# Designing a minibinder for ureidoglycolate hydrolase

The target is ureidoglycolate hydrolase from the Terrabacteria group.

Target sequence: MKPVEITSINFQEFGILYNMTSPSKGTGWVNQSSGDGWEDTNTAIPVIDSLASLGYTFGSGVPFTAHEMERHMHTQEALFCQNEPIVFLVAPATNENAPNANEIVPVLLRPGQVAVLHRGVWHSSAHGLTKPAHYYWMALCYKNEPTEWQPISGGPIHVE

Starting binder: SEDELYREMLRQLKSLDADAIAEAMDIIAEMGEDPENEFIKATNSDRVLDVLAMFRDAYEDGNENAIQTYAAYMYGEISFFLIQKNQ

Structure prediction before any mutation:
Amino acid sequence: MKPVEITSINFQEFGILYNMTSPSKGTGWVNQSSGDGWEDTNTAIPVIDSLASLGYTFGSGVPFTAHEMERHMHTQEALFCQNEPIVFLVAPATNENAPNANEIVPVLLRPGQVAVLHRGVWHSSAHGLTKPAHYYWMALCYKNEPTEWQPISGGPIHVE
Amino acid sequence: SEDELYREMLRQLKSLDADAIAEAMDIIAEMGEDPENEFIKATNSDRVLDVLAMFRDAYEDGNENAIQTYAAYMYGEISFFLIQKNQ
Repeated sequence: MKPVEITSINFQEFGILYNMTSPSKGTGWVNQSSGDGWEDTNTAIPVIDSLASLGYTFGSGVPFTAHEMERHMHTQEALFCQNEPIVFLVAPATNENAPNANEIVPVLLRPGQVAVLHRGVWHSSAHGLTKPAHYYWMALCYKNEPTEWQPISGGPIHVE
Repeated sequence: SEDELYREMLRQLKSLDADAIAEAMDIIAEMGEDPENEFIKATNSDRVLDVLAMFRDAYEDGNENAIQTYAAYMYGEISFFLIQKNQ
């Protein structure tokens, strides 16, 4: 599968997509304000509705093969890149215990974009578009996370 | 059925049609008037009511980005509720 621009799909079933650097071109609503020597943009809705950790993860590059995905039934997850655009898989939240390959979308998230995944949405780890890269995430983390990584039904998925 | 109602609301909330979204939001607002409503009891009801108010302002202003943001929020809440309900 080839990555698709996250702005090219109707993202509402997976989460809320914000464009923090070009808000008029995004799908998500942001508040903007400014003062002497600063300009500010913040999301109109809290991205995580509970106490959240901030994560920092190093991913390999494209191409990659995903054999499994995870979901978080207790938290949203916000994802955003450091500098390098990132690619990750999403699939809709369902009452099934595994993601289905026919519902998977490989999305490309660029600097300034923030994807906030709904609880229960299946996702992979993220990978740098042109090279291995770091990215950030926010979610509630706790010791007894009930969700494990699950094999992709009808997978694996190869992204190039 | 009740599940069919929620699935129709999800179809409306993920659309790009502000009037379809408004129909789903009206149903959610009616649910919010009943403290015994299963969805309202299962969600952060204060946040849902806040988002409904922000949606109404966005709809009156024709602010499509805000409409879609609030629709996406409600999609996530309804979708998660359905998953939990049908376990």

Every structure and outcome here comes from computation, and none from a binding measurement.

## Helices 4 and 5 against target Trp29 and Ile45

The first step, N63W/Y73L/Q84F, sends computed binding sharply down. In the starting design, binder Asn63 rests against target Trp29, binder Tyr73 lies on target Ile45, and binder Gln84 grazes target Met73. The variant cannot be placed reliably on the target, so its contacts are unknown. The starting design remains the template, the best design so far, on which each step builds.

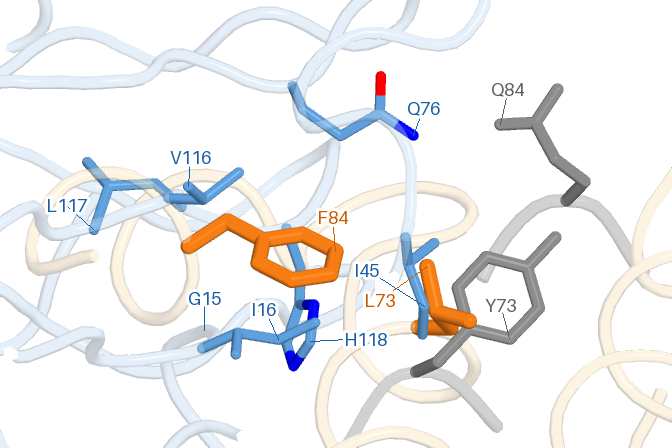
Y73L and Q84F overlaid on the earlier pose near target Ile16, Ile45 and His118, with old side chains gray, new ones orange and target residues blue. These views use one predicted model apiece and draw its polar contacts as dashes; a bond that most other predictions lack is treated as absent in the text.

S15T/R47I/Y75T is also predicted to be strongly deleterious, again with no dependable pose. In the template, the backbone of binder Ser15 hydrogen-bonds to target Gln12, binder Arg47 leans on target Pro46, and binder Tyr75 covers target Gln12 and Glu13. All three replacements branch close to the backbone, which tends to suit helices poorly and may contribute.

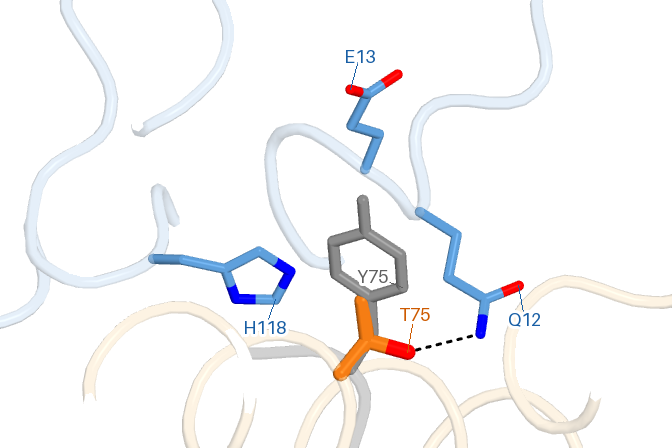
Y75T beside target Gln12, Glu13 and His118.

With M54Y, predicted affinity is much higher. Binder Met54 only brushes target Ala44, whereas tyrosine settles against target Ile45, plausibly because its broad ring covers a hydrophobic side chain well. Elsewhere, binder Leu16 now meets target Asn10 and Gln12, and binder Asn65 bonds to the backbone of target Ser24, although a few contacts lapse, including the bond from binder Ser15. This variant becomes the template.

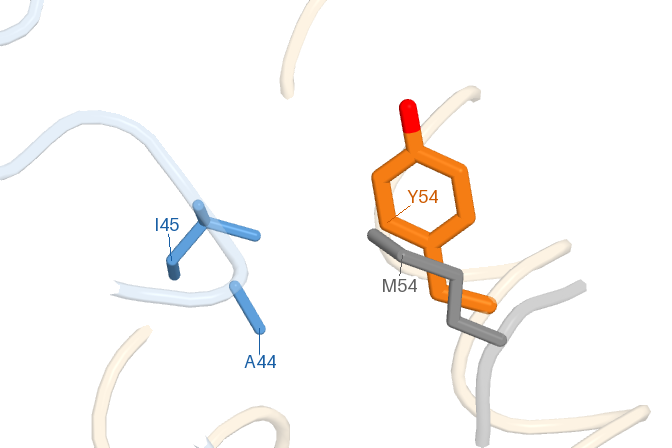
M54Y next to target Ala44 and Ile45.

## The rim, from target Asn10 to Ala93

L16Y/A66S/E77Q is a far poorer predicted binder. Binder Tyr16 retains leucine's contact with target Asn10 but loses Gln12, and the more polar Ser66 hardly reaches target Trp29, where alanine sat snugly. Neutralizing binder Glu77 removes a like-charge pairing with target Asp49, but also a salt bridge to target Arg119. Any of these losses could matter, and the template is unchanged.

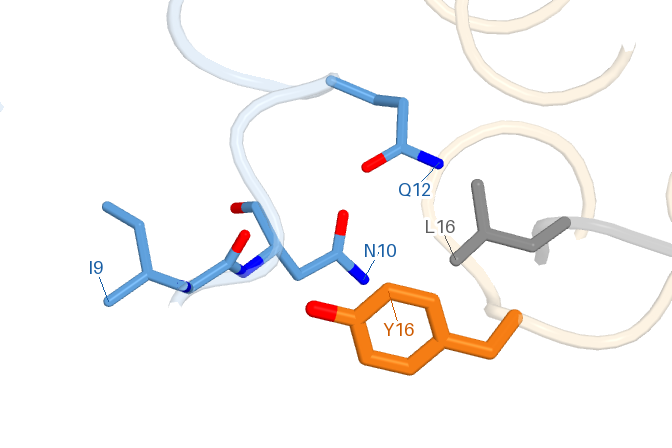
L16Y beside target Ile9, Asn10 and Gln12.

S79A makes the design less likely to bind, by the model. Binder Ser79 has only a glancing contact with target Ala93, and alanine has no lasting contact at all. Farther away, binder Asn65 loses hydrogen bonds to the backbone of target Ser24 and Thr27, while binder Thr69 gains one to Thr27. A subtle repositioning may be responsible, since the local change explains little. Serine stays.

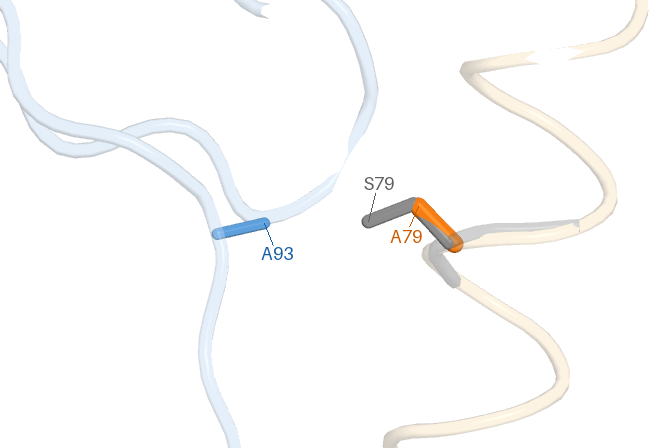
S79A near target Ala93.

## Helix 5 and the target loop around Lys25

Computed binding falls steeply with E64I/N65D/G76Y/E77D, and no trustworthy pose emerges. In the template, binder Glu64 skims target Lys25, and binder Asn65 bonds to the backbone of target Ser24, Gly26 and Thr27. Binder Gly76 lies close to target His118, where a tyrosine might not fit, and a shorter acid at binder position 77 might miss target Arg119. Neither idea is tested alone.

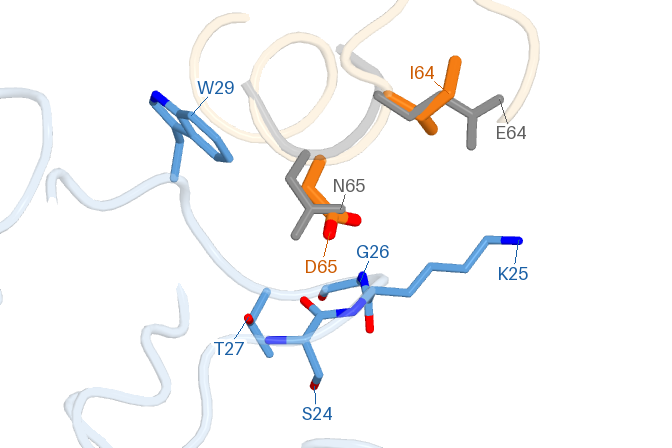
N65D and E64I overlaid on the earlier pose, by target Ser24, Lys25, Gly26, Thr27 and Trp29.

D46E/N65D/Q68N/Q84E is predicted to be beneficial and becomes the template. The contacts do not show why. Binder Asp65 trades asparagine's hydrogen bonds for light contact along the same target loop, binder Asn68 preserves a backbone bond to target Gln12, binder Glu84 still just reaches target Met73, and binder position 46 stays clear of the target. An acid near target Lys25 could be helpful, but no substitution can be credited separately. N65D also appears in the previous step, a reminder that a losing combination says little about each member.

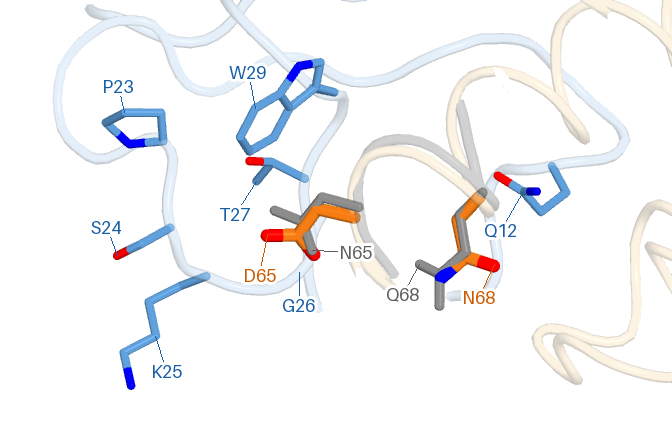
N65D and Q68N with target Gln12 and the loop from Pro23 to Trp29.

## Around target Gln12, Trp29 and Asp49

Predicted affinity is much lower for L13A/R47H/N68T/E84K. Binder His47 still sits on target Pro46, but being shorter than arginine and mostly uncharged, it makes no salt bridge to target Asp49. Binder Thr68 loses the backbone bond to target Gln12 while binder Ala13 gains one, and binder Lys84 leaves target Met73. The missing salt bridge is one plausible cause among several, and the template stands.

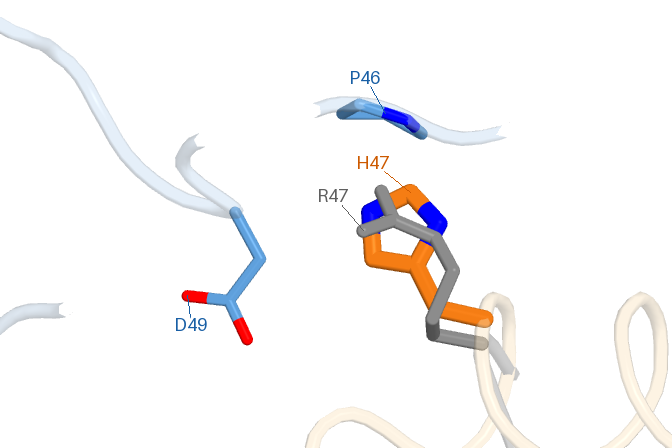
R47H beside target Pro46 and Asp49.

D65F/T69E/Y73F/I83T likewise drives computed binding far down. Binder Phe65 gains packing against target Ser24, and binder Phe73 moves from target Ile45 to Ile16 and Trp29. Binder Glu69 stays on target Trp29 but lacks threonine's hydrogen bond to its backbone. The smaller, polar Thr83 gives up isoleucine's hold on target Ala93, Thr94 and Asn95. With binder Tyr70 also leaving target Ile45, the new aromatic contacts seem poor compensation.

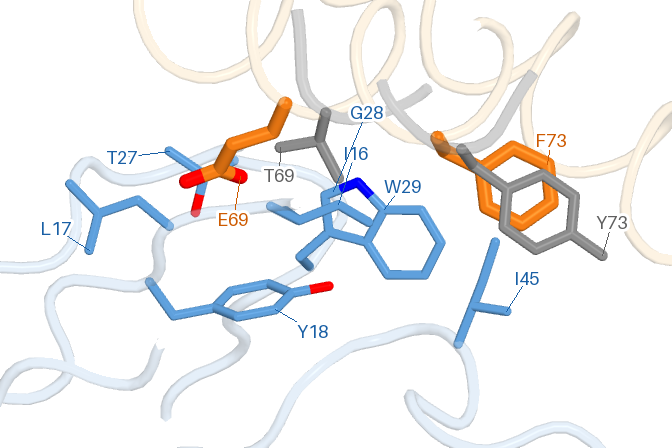
T69E and Y73F among target Ile16, Tyr18, Trp29 and Ile45.

On its own, L13A is a poorer predicted binder, though by less than the earlier combination containing it. Leucine and alanine both make only marginal contact with target Gln12, yet the neighboring binder Lys14 stops packing against that residue. Leucine may help position the end of helix 1, acting indirectly on the interface. It is retained.

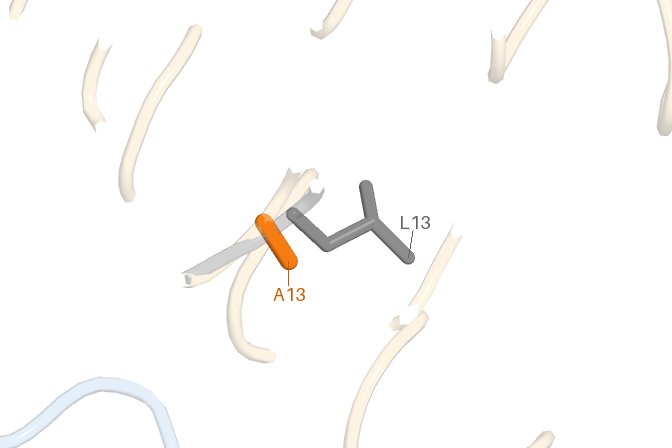
L13A, with no target residue near enough to be drawn.

R47I/A72N/Q87N is much less likely to bind, by the model. Binder Asn72 keeps alanine's packing on target Gln12 and Ile16 and hydrogen-bonds to target His118 and the backbone of Gly15. However, binder Ile47 touches target Asp49 without a charge to pair with it, and binder Lys14 and Leu16 lose contacts around target Asn10 and Gln12. Binder position 87 stays peripheral. New hydrogen bonds do not guarantee a better design, and the template is kept.

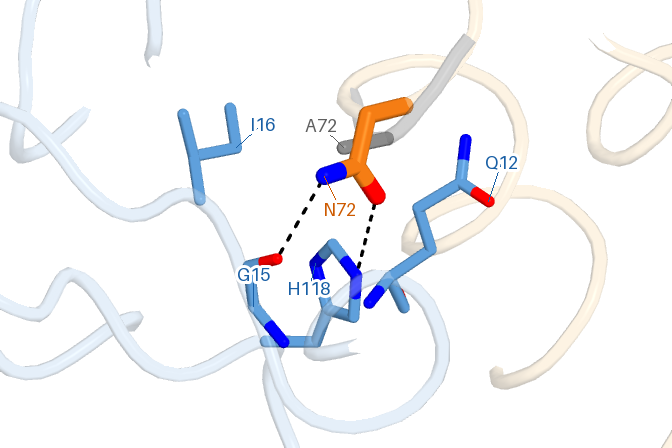
A72N among target Gln12, Gly15, Ile16 and His118.

E46D/D50E/V51I leaves predicted affinity about the same. The larger binder Glu50 and Ile51 both lie against target Ile45, which their predecessors scarcely reached, if at all, while binder position 46 remains out of contact. Binder Arg47 swaps its packing on target Pro46 for a backbone-directed hydrogen bond. Perhaps target Ile45 is already well enough covered. These substitutions are not carried forward.

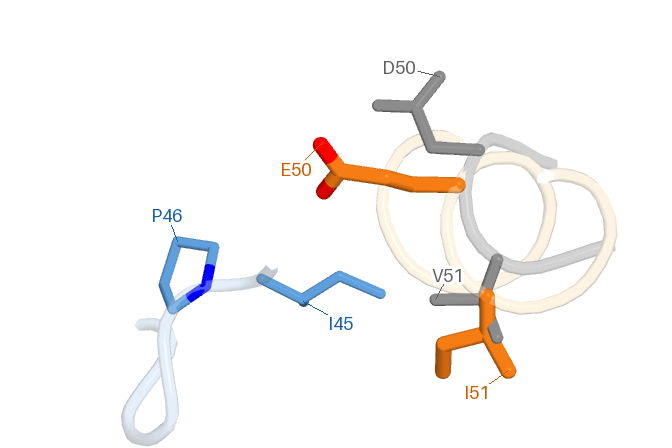
D50E and V51I beside target Ile45 and Pro46.

## The far half of helix 5, by target Met73 and Arg119

R47M/A72R/F80Y/Q87F is predicted to be highly deleterious, and the model finds no convincing placement for it. Methionine cannot reproduce the salt bridge from binder Arg47 to target Asp49. Binder Ala72 nestles among target Gln12, Ile16 and His118, where arginine may be too large. The step also adds a hydroxyl to binder Phe80, which lies on target Met73 and Arg119, and a ring at the peripheral binder position 87, so the cause remains open.

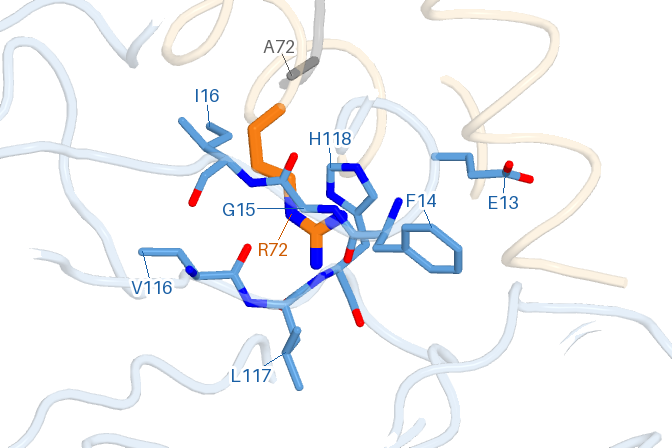
A72R overlaid on the earlier pose, near target Gly15, Ile16 and His118.

Computed binding drops heavily with Y70F/S79G/F80I, and the binder shifts on the target. None of the new side chains holds a steady contact: binder position 70 loses target Ile45, position 79 its light touch on target Ala93, and position 80 target Met73 and Arg119. Binder Tyr54 and Asn63 lose their partners too. Glycine may loosen the helix, but the three effects cannot be separated.

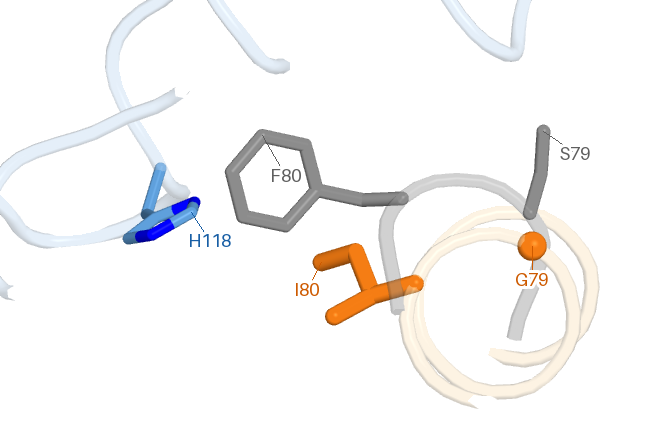
F80I and S79G near target His118, with the old binder overlaid on the new pose.

S79R is predicted to be neutral. Arginine reaches target Ala93 more fully than binder Ser79 does, and elsewhere binder Leu13 gains a backbone bond to target Gln12 and binder Asp65 meets target Lys25. Since alanine fares worse here, the position may prefer a polar side chain, short or long. The template keeps serine.

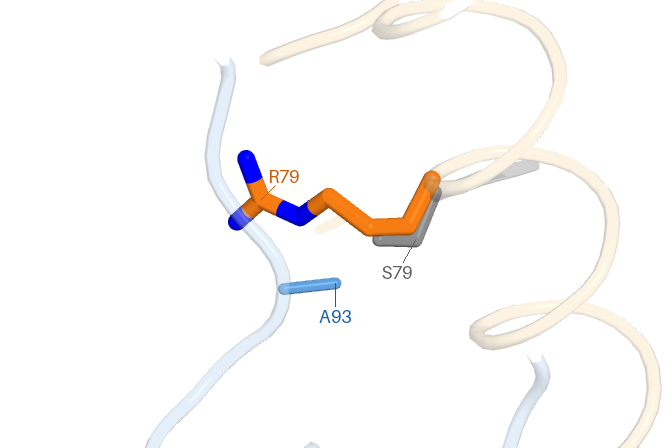
S79R next to target Ala93.

A18P/I40M/F80V is a better predicted binder and becomes the template. Binder Val80 keeps phenylalanine's contacts with target Met73 and Arg119, while binder positions 18 and 40 stay off the target. Binder Ile83 now reaches target Met73 as well, and the same Leu13 and Asp65 contacts seen with S79R appear. The smaller valine might let the helix sit closer, but isoleucine here belongs to a losing combination, and the two remote substitutions could be responsible instead.

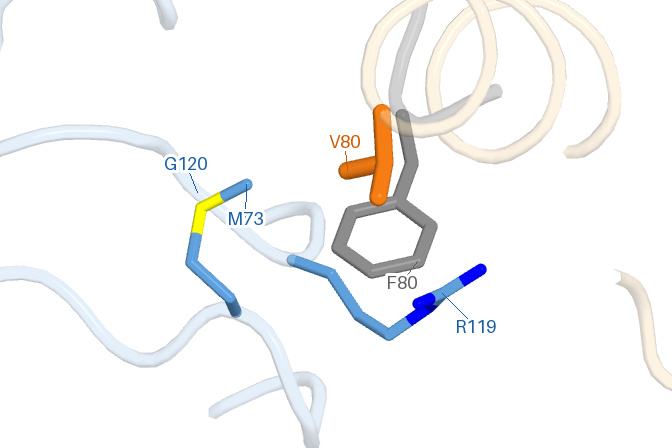
F80V beside target Met73, Arg119 and Gly120.

For L16I/Y75F/I83F, predicted affinity is far lower. Binder Ile16 only skims target Asn10 and Gln12, which leucine fitted closely, and binder Leu13 and Lys14 lose contacts with target Gln12. Binder Phe75 still lies on target Glu13. Binder Phe83 keeps target Thr94 and Asn95 but misses Met73 and Ala93. Each replacement is hydrophobic, suggesting that shape matters as well. The template is unchanged.

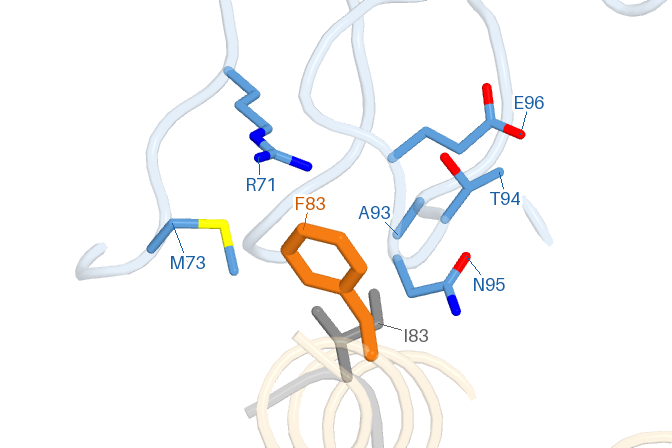
I83F among target Met73, Ala93, Thr94 and Asn95.

## The whole interface

The best design carries A18P/I40M/D46E/M54Y/N65D/Q68N/F80V/Q84E. Its predicted affinity is much higher than that of the starting binder, and its interface is modelled with confidence.

Final binder: SEDELYREMLRQLKSLDPDAIAEAMDIIAEMGEDPENEFMKATNSERVLDVLAYFRDAYEDGNEDAINTYAAYMYGEISVFLIEKNQ

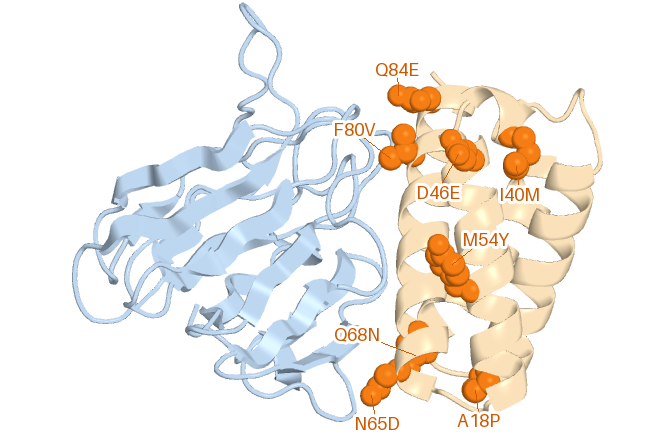
The final complex, with the target pale blue, the binder pale orange and side chains that differ from the start as orange spheres.

The predictions favor aromatic cover for target Ile45, supplied by binder Tyr54, Tyr70 and Tyr73. Tyr54 is the only gain traced to a single substitution. Leucine at binder position 13 and serine or arginine at 79 each beat alanine in direct comparisons.

The other preferences rest on combined substitutions and are less certain. The model favors compact side chains along helix 5: binder Ala66 and Thr69 by target Trp29, and binder Ala72 by target Ile16 and His118. It favors opposite charges, pairing binder Lys14 with target Glu13, binder Arg47 with target Asp49, and binder Glu77 with target Arg119. At the edges, aliphatic residues fit: binder Leu16 on target Asn10 and Gln12, and binder Val80 and Ile83 on target Met73.

The predictions argue against removing those salt bridges, putting bulk at binder positions 72 or 76, and disturbing the contacts around target Gln12. Extra packing or hydrogen bonds alone are no assurance of higher predicted affinity.